# Edits to a minibinder for a LytR/AlgR-family response regulator

A phenylalanine near the C-terminal end of the target gives this site its character: four of the binder's side chains gather on it. The target is a response regulator of the LytR/AlgR family from Blautia, possibly a single domain of it. The binder is a 94-residue minibinder. No measured affinities support anything below; structures and binding outcomes alike are computed.

Target sequence: MDITYVENIGRNVRYNLQSGRKIEAGRRNGTFEEVVAPLADEKEFVQTHKSFFVNLKYIKSIRENHVLLDNGTEIPVAKRRKTELQNKYMAYTFGDEII

Starting binder sequence: SRRERKRKEFEEAVKEAAEKVGDEKEKEELEKHLREFRDRLLDIIERAKDPKNIEKGYFFLDLARDIAKEDPDLKYLLKIMGKMIEYIEERAAQ

That phenylalanine is the target's Phe94. In the starting model, binder residues Phe60, Lys83, Met84 and Tyr87 lie against it. Binder helix 3 also covers target residues Ser61, Ile62, Gln86, Tyr89 and Met90, mainly through Phe59 and Leu63, while helix 4 reaches Met90 and Ile98. Each round edits the working design, meaning the best design so far.

## Round 1: Y76R

Y76R is a large predicted gain for binding, and it becomes the working design. Tyr76, on binder helix 4, rests against the target's Ile98. Arg76 makes only loose contact with Asn87, Met90, Ile98 and Ile99. Elsewhere, binder Glu55 gains a hydrogen bond to target Ser61 and touches Leu68. A long, charged side chain may suit such loose contact better than an aromatic ring, though the new contacts at position 76 are too weak to explain the size of the gain.

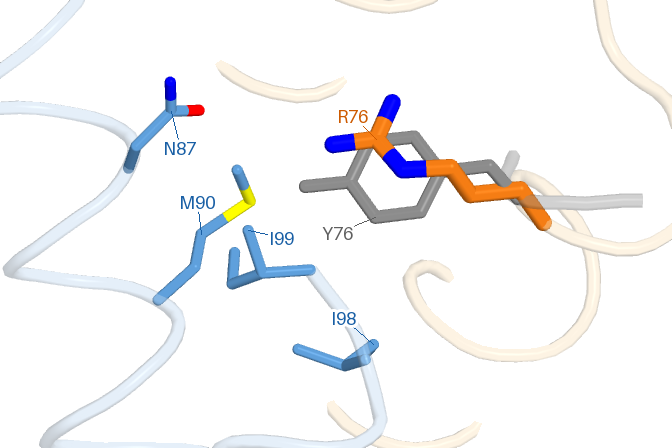
Close-up of Y76R, with the old side chain in gray, the new one in orange and target residues Asn87, Met90, Ile98 and Ile99 in blue. Dashes in these pictures mark polar contacts in a single prediction; the description keeps to bonds found in a majority of the models.

## Round 2: L63S

Tried L63S; binding to the target drops sharply, per model, and the edit is not kept. Leu63, on helix 3, lies against the target's Gln86 and Met90. With Ser63 the model settles on no reliable placement, so no new contacts can be read. Serine is small and polar, and probably cannot replace leucine's greasy bulk here.

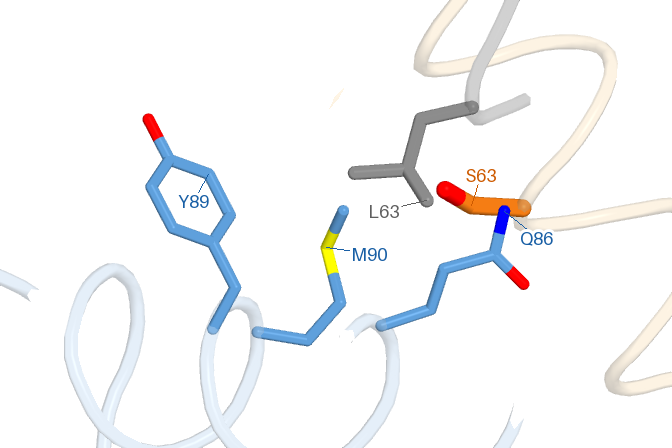
Close-up of L63S with target residues Gln86, Tyr89 and Met90.

## Round 3: F59Q

Entry F59Q — effect: predicted unfavorable for binding, by a plain margin; the working design stands. Phe59, on helix 3, covers the target's Ser61, Ile62 and Tyr89. Gln59 keeps Ser61 and forms a hydrogen bond to Tyr89, but loses Ile62. Binder Asp66 gains a salt bridge with target Lys82 and Arg76 a hydrogen bond to Asn87, while Glu55 loses its contacts with Ser61 and Arg63. The likely cost is nonpolar surface that a polar amide does not replace.

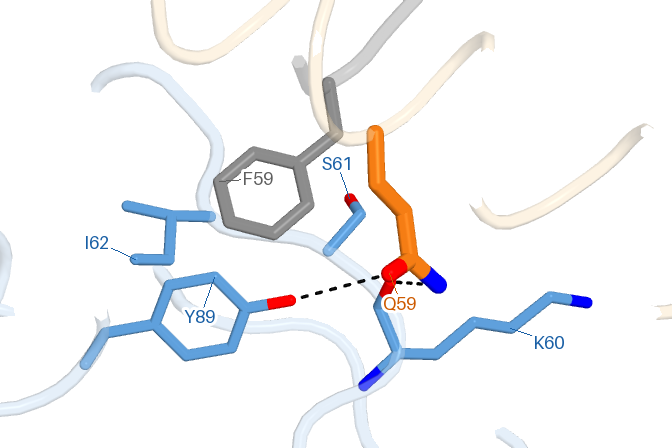
Close-up of F59Q with target residues Lys60, Ser61, Ile62 and Tyr89.

## Round 4: Y87T

Predicted binding strength for the Y87T variant seems far lower than for the working design, which is retained. Tyr87, on helix 4, sits against the target's Thr93 and Phe94. The model gives no dependable placement for the Thr87 variant. Threonine has no aromatic ring and much less surface to offer Phe94, which may be why the contact fails.

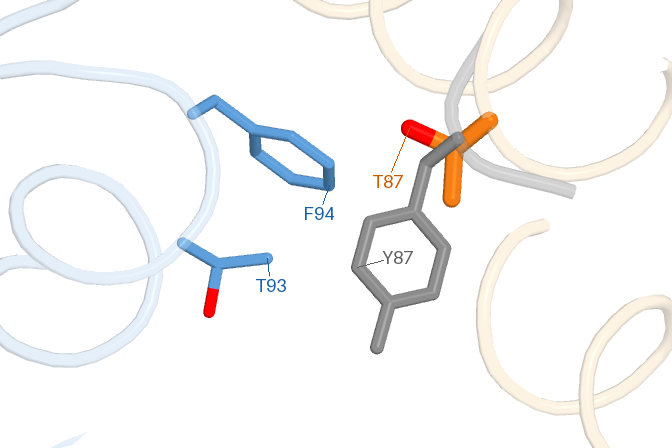
Close-up of Y87T with target residues Thr93 and Phe94.

## Round 5: K83H

Note on K83H: predicted binding goes down, and by a wide margin, so the edit is dropped. Lys83, on helix 4, lies along the target's Phe94; in the starting model it also forms a salt bridge with Glu97. His83 touches both Phe94 and Ile98, so local contact is not lost. Glu55 does lose its contacts with Ser61 and Arg63. One plausible cost is charge: histidine is mostly neutral at ordinary pH, and lysine is positive.

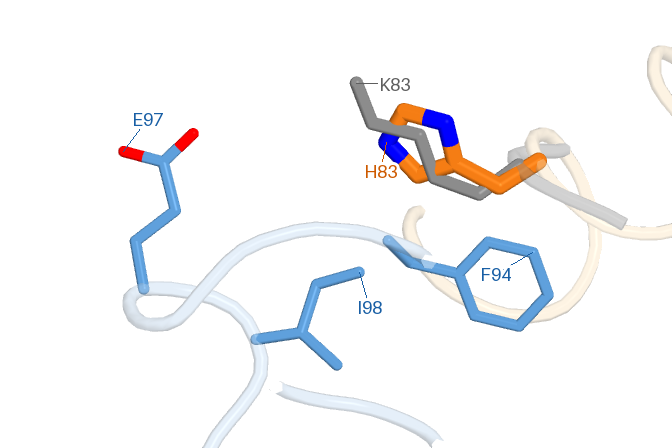
Close-up of K83H with target residues Phe94, Glu97 and Ile98.

## Round 6: R65M

Affinity class for R65M: improved, as a prediction, by a plain margin. The edit is carried forward. Arg65, on helix 3, has only a marginal contact with the target's Glu64, and Met65 has no lasting one. Arg76 gains a hydrogen bond to Asn87, yet Glu55 again loses Ser61 and Arg63. Those Glu55 losses, also seen in F59Q and K83H, therefore need not sink a design. The contacts do not clearly explain the gain.

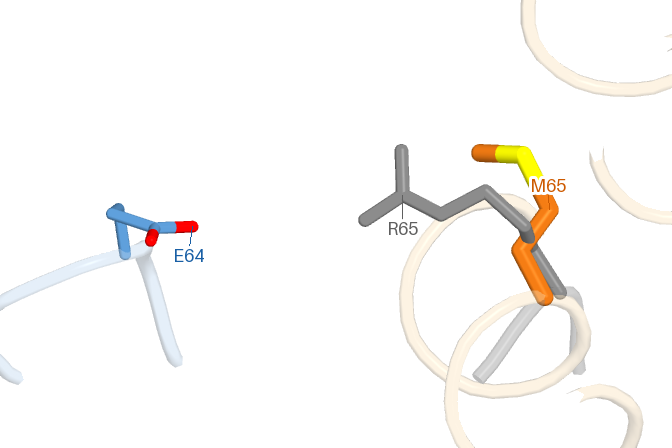
Close-up of R65M with target residue Glu64.

## Round 7: K83W

K83W is a large predicted loss for binding, and the working design is unchanged. Lys83 lies along the target's Phe94; Trp83 reaches Phe94, Asp96 and Ile98. Meanwhile Lys56 swaps its hydrogen bond to the backbone of Lys60 for one to Tyr89, Leu63 loses Met90, and Asp66 loses its hydrogen bond to Gln86. More contact at position 83 does not help. As with histidine, the missing positive charge is a possible reason.

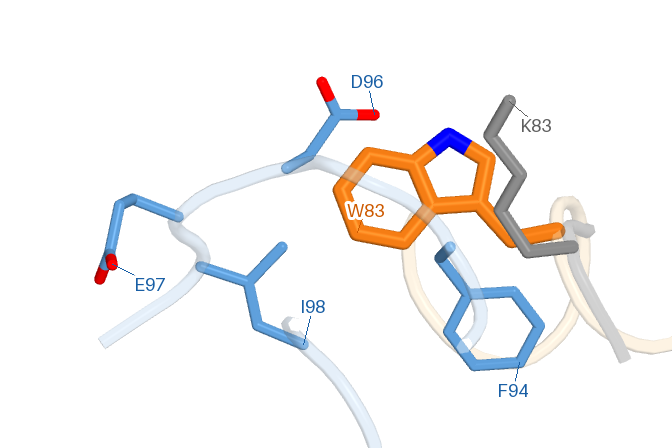
Close-up of K83W with target residues Phe94, Asp96, Glu97 and Ile98.

## Round 8: F59E

Tried F59E; binding to the target drops sharply, per model, and the edit is rejected. Phe59 covers the target's Ser61, Ile62 and Tyr89. Glu59 still touches Ser61 and Tyr89, and adds a hydrogen bond to Tyr89, but Ile62 is lost, as it is with glutamine. Lys56 also trades the Lys60 backbone for Tyr89. A charged side chain is probably a poor substitute for a nonpolar ring beside Ile62.

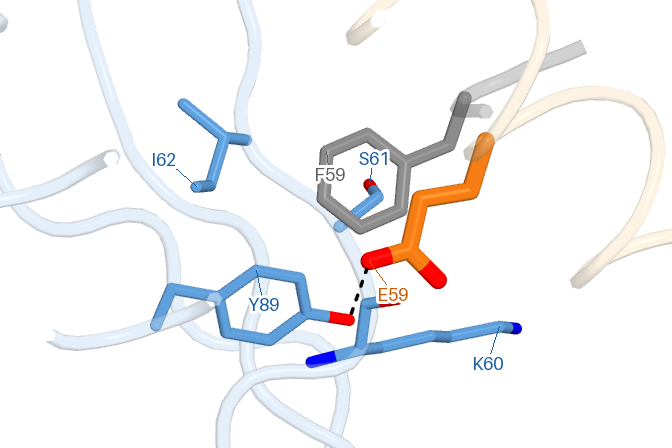
Close-up of F59E with target residues Lys60, Ser61, Ile62 and Tyr89.

## Round 9: F59T + D66N + M84I

Entry F59T + D66N + M84I — effect: predicted strongly unfavorable for binding; none of the three is kept. Thr59 keeps the target's Ile62 and Tyr89 but loses Ser61. Asp66, on helix 3, gives up a salt bridge with Lys82 and a hydrogen bond to Gln86, leaving Asn66 with faint contact to both. Ile84, on helix 4, still meets Phe94 as Met84 does. New contacts appear from Phe60 to Thr93 and from Lys79 to the backbone of Glu97, while Arg76 loses Asn87. The lost charge at position 66 may matter, but the edits came together and the blame cannot be divided.

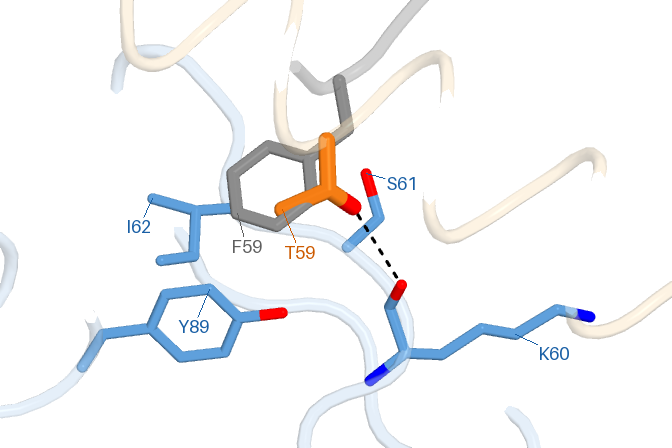
Close-up of F59T, from the triple edit, with target residues Lys60, Ser61, Ile62 and Tyr89.

## Round 10: D71N

Predicted binding strength for the D71N variant seems level with the working design, which stays in place. Asp71 sits in a binder loop and has no lasting contact with the target; neither does Asn71. Removing a charge this far from the interface would be expected to change little.

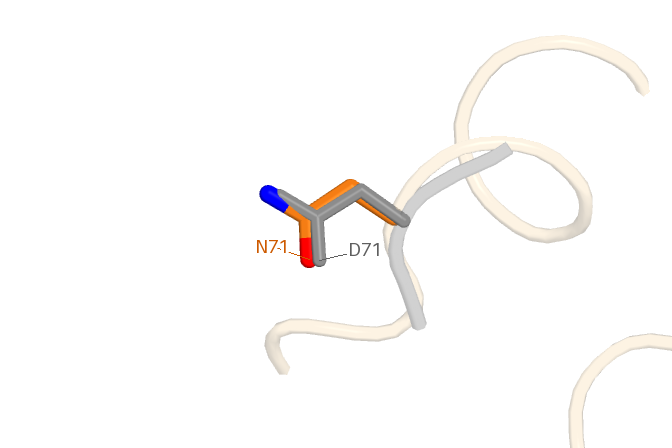
Close-up of D71N, where no target residue is close enough to be drawn.

## Round 11: K56W

Note on K56W: predicted binding goes down, again by a wide margin, and Lys56 is retained. The Lys56 side chain, on helix 3, forms a hydrogen bond to the backbone of the target's Lys60. Trp56 has no trustworthy modelled placement. Tryptophan is bulky and lacks lysine's flexible charged end, so it probably cannot fill the same role.

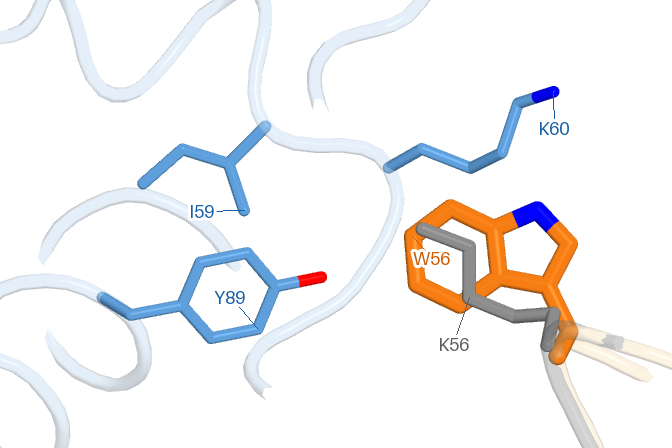
Close-up of K56W, laid onto the earlier design's pose, with target residues Ile59, Lys60 and Tyr89.

## Round 12: F10V + E90K + A92V

Affinity class for F10V + E90K + A92V: unaltered, as predicted, and the trio is not carried forward. Position 10 is on helix 1, and positions 90 and 92 are on helix 4. None has a lasting target contact before or after the edits. Leu63 loses its contact with Met90, with no visible penalty overall. The even result fits edits made away from the interface, though it could hide small effects that cancel.

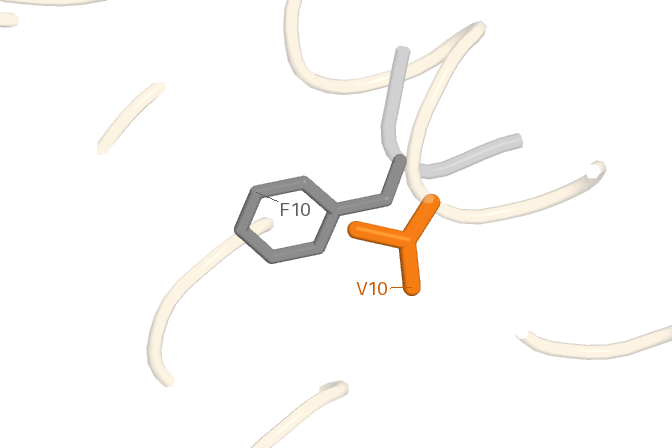
Close-up of F10V, from the triple edit, where no target residue is close enough to be drawn.

## Round 13: I80Y

I80Y is a large predicted loss for binding, and Ile80 stays. Ile80, on helix 4, nestles against the target's Met90 and Ile98. Tyr80 keeps Met90 and gains Phe94, but loses Ile98. The larger, partly polar side chain may fit this nonpolar spot poorly.

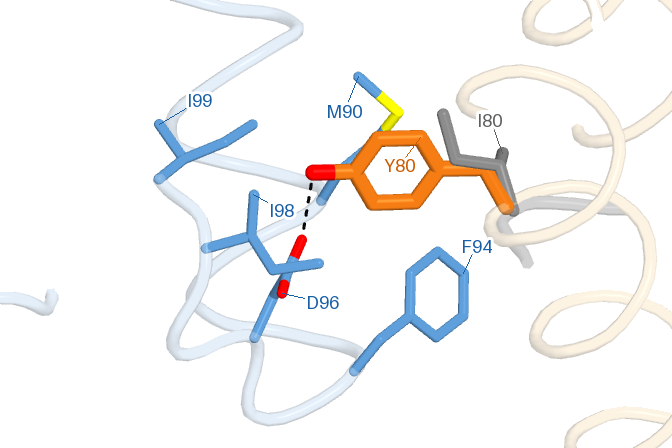
Close-up of I80Y with target residues Met90, Phe94, Asp96, Ile98 and Ile99.

## Round 14: L63V

Tried L63V; binding to the target drops sharply, per model, leaving the working design as it was. Leu63 meets the target's Gln86, Tyr89 and Met90. The model finds no reliable placement with Val63. Valine is nonpolar too, so greasiness alone seems insufficient; its shorter side chain may not reach far enough.

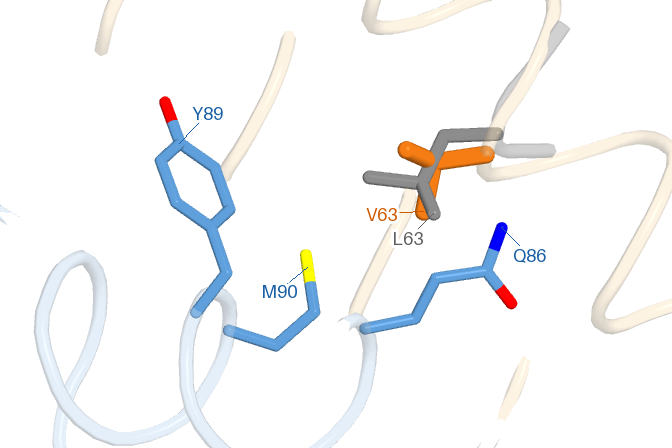
Close-up of L63V with target residues Gln86, Tyr89 and Met90.

## Round 15: F60W

Entry F60W — effect: predicted strongly unfavorable for binding; Phe60 remains. Phe60, on helix 3, lies against the target's Phe94. Trp60 keeps that contact and adds a hydrogen bond to Tyr89, but binder Tyr87 loses both Thr93 and Phe94. The larger ring system may crowd Tyr87 away from a surface the two side chains share.

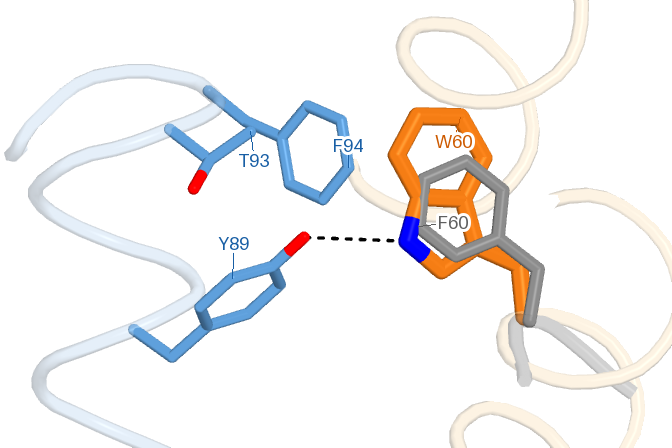
Close-up of F60W with target residues Tyr89, Thr93 and Phe94.

## Round 16: F10V + I67V + A92V

Predicted binding strength for the F10V + I67V + A92V variant seems higher than for the working design, by a plain margin, and all three edits are carried forward. Positions 10 and 92 stay clear of the target. Val67, on helix 3, still touches Met90 as Ile67 does. Lys56 gains a hydrogen bond to Tyr89, and Phe60 gains contact with the same residue. The slimmer valine may let helix 3 settle slightly differently, but no variant tests I67V alone.

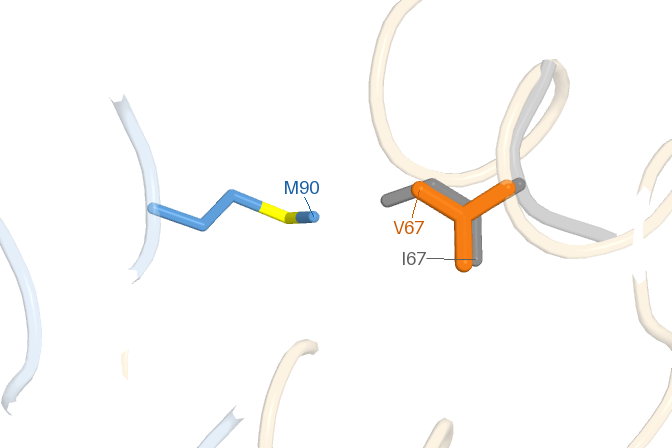
Close-up of I67V, from the triple edit, with target residue Met90.

## Round 17: R76K

Note on R76K: predicted binding stays put, and Arg76 is kept. Arg76 forms a hydrogen bond to the target's Asn87. Lys76 loses it and only grazes Ile98. Since lysine does about as well, that hydrogen bond seems dispensable; a long, positive side chain may be enough.

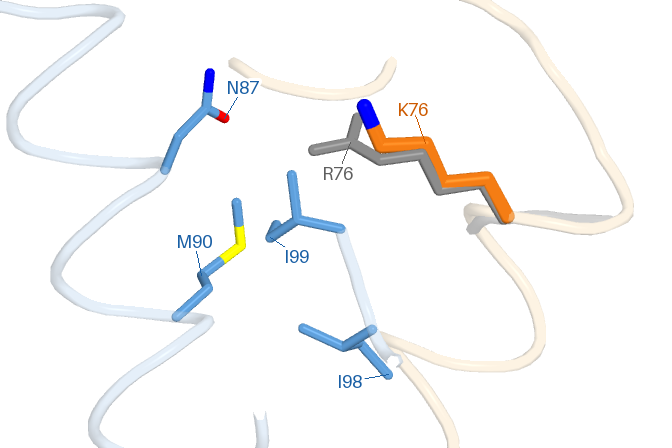
Close-up of R76K with target residues Asn87, Met90, Ile98 and Ile99.

## Round 18: L63K

Affinity class for L63K: severely compromised, as predicted, so Leu63 stays. Leu63 touches the target's Gln86, Tyr89 and Met90. For Lys63 the model offers no placement worth trusting. Lysine has ample length, but its charge is probably costly where leucine makes nonpolar contact.

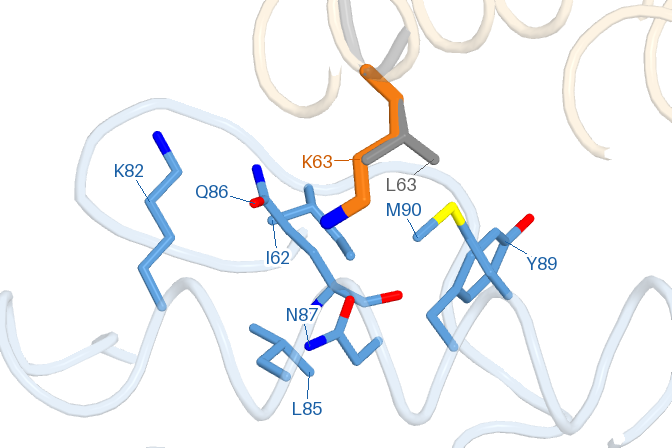
Close-up of L63K, laid onto the earlier design's pose, with target residues Ile62, Lys82, Leu85, Gln86, Asn87, Tyr89 and Met90.

## Round 19: L63Y

L63Y is a plain predicted loss for binding, and the working design stands. Tyr63 keeps the target's Gln86 and Met90 and adds a hydrogen bond to Asn87, but loses Tyr89. The whole binder shifts: Phe59 exchanges Ser61 for Gln86 and Met90, Phe60 loses Tyr89, and Lys56 loses the Lys60 backbone. Tyrosine's extra bulk may force this rearrangement.

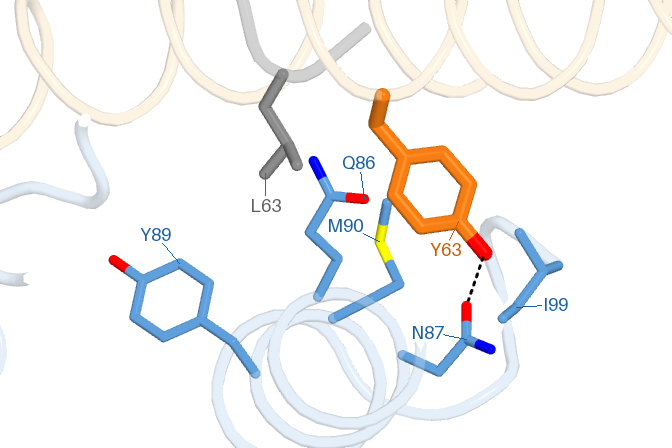
Close-up of L63Y with target residues Gln86, Asn87, Tyr89, Met90 and Ile99.

## The final design

The best design overall is the one from the F10V + I67V + A92V round, which also carries Y76R and R65M. Its predicted binding is far better than that of the starting design.

Final binder sequence: SRRERKRKEVEEAVKEAAEKVGDEKEKEELEKHLREFRDRLLDIIERAKDPKNIEKGYFFLDLAMDVAKEDPDLKRLLKIMGKMIEYIEERVAQ

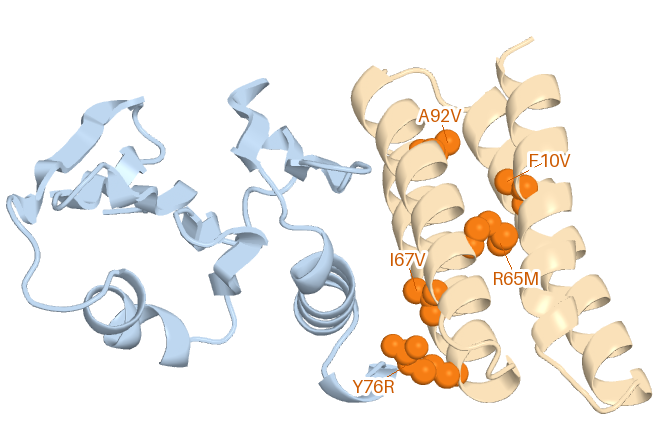
The whole final complex, with the target in pale blue, the binder in pale orange and the side chains that differ from the start as orange spheres.

## What this target wants from a binder

The predictions favor leucine at position 63, facing Gln86, Tyr89 and Met90. Smaller, shorter, charged and aromatic replacements all lose, so both size and nonpolar character appear to matter. Phenylalanine is favored at 59, beside Ile62 and Tyr89; new polar contacts with Tyr89 do not rescue glutamine or glutamate.

Around Phe94, the models favor Phe60, Tyr87 and Lys83. Tryptophan at 60 and threonine at 87 both fare badly, as do two neutral rings at 83, even though they touch more of the target. Ile80 suits Met90 and Ile98 better than tyrosine does, and Lys56 is preferred to tryptophan beside Lys60.

At position 76, a long, positive side chain is favored, and arginine and lysine look equivalent. Valine at 67 is promising but untested alone, and the roles of Asp66 and Met84 remain unresolved because they changed only alongside F59T. Away from the main contacts, D71N is neutral, while R65M helps for reasons the contacts do not reveal.

The main thing to avoid is trading a well-matched nonpolar contact for a new hydrogen bond or a larger ring. In these predictions, added contacts do not reliably mean better binding.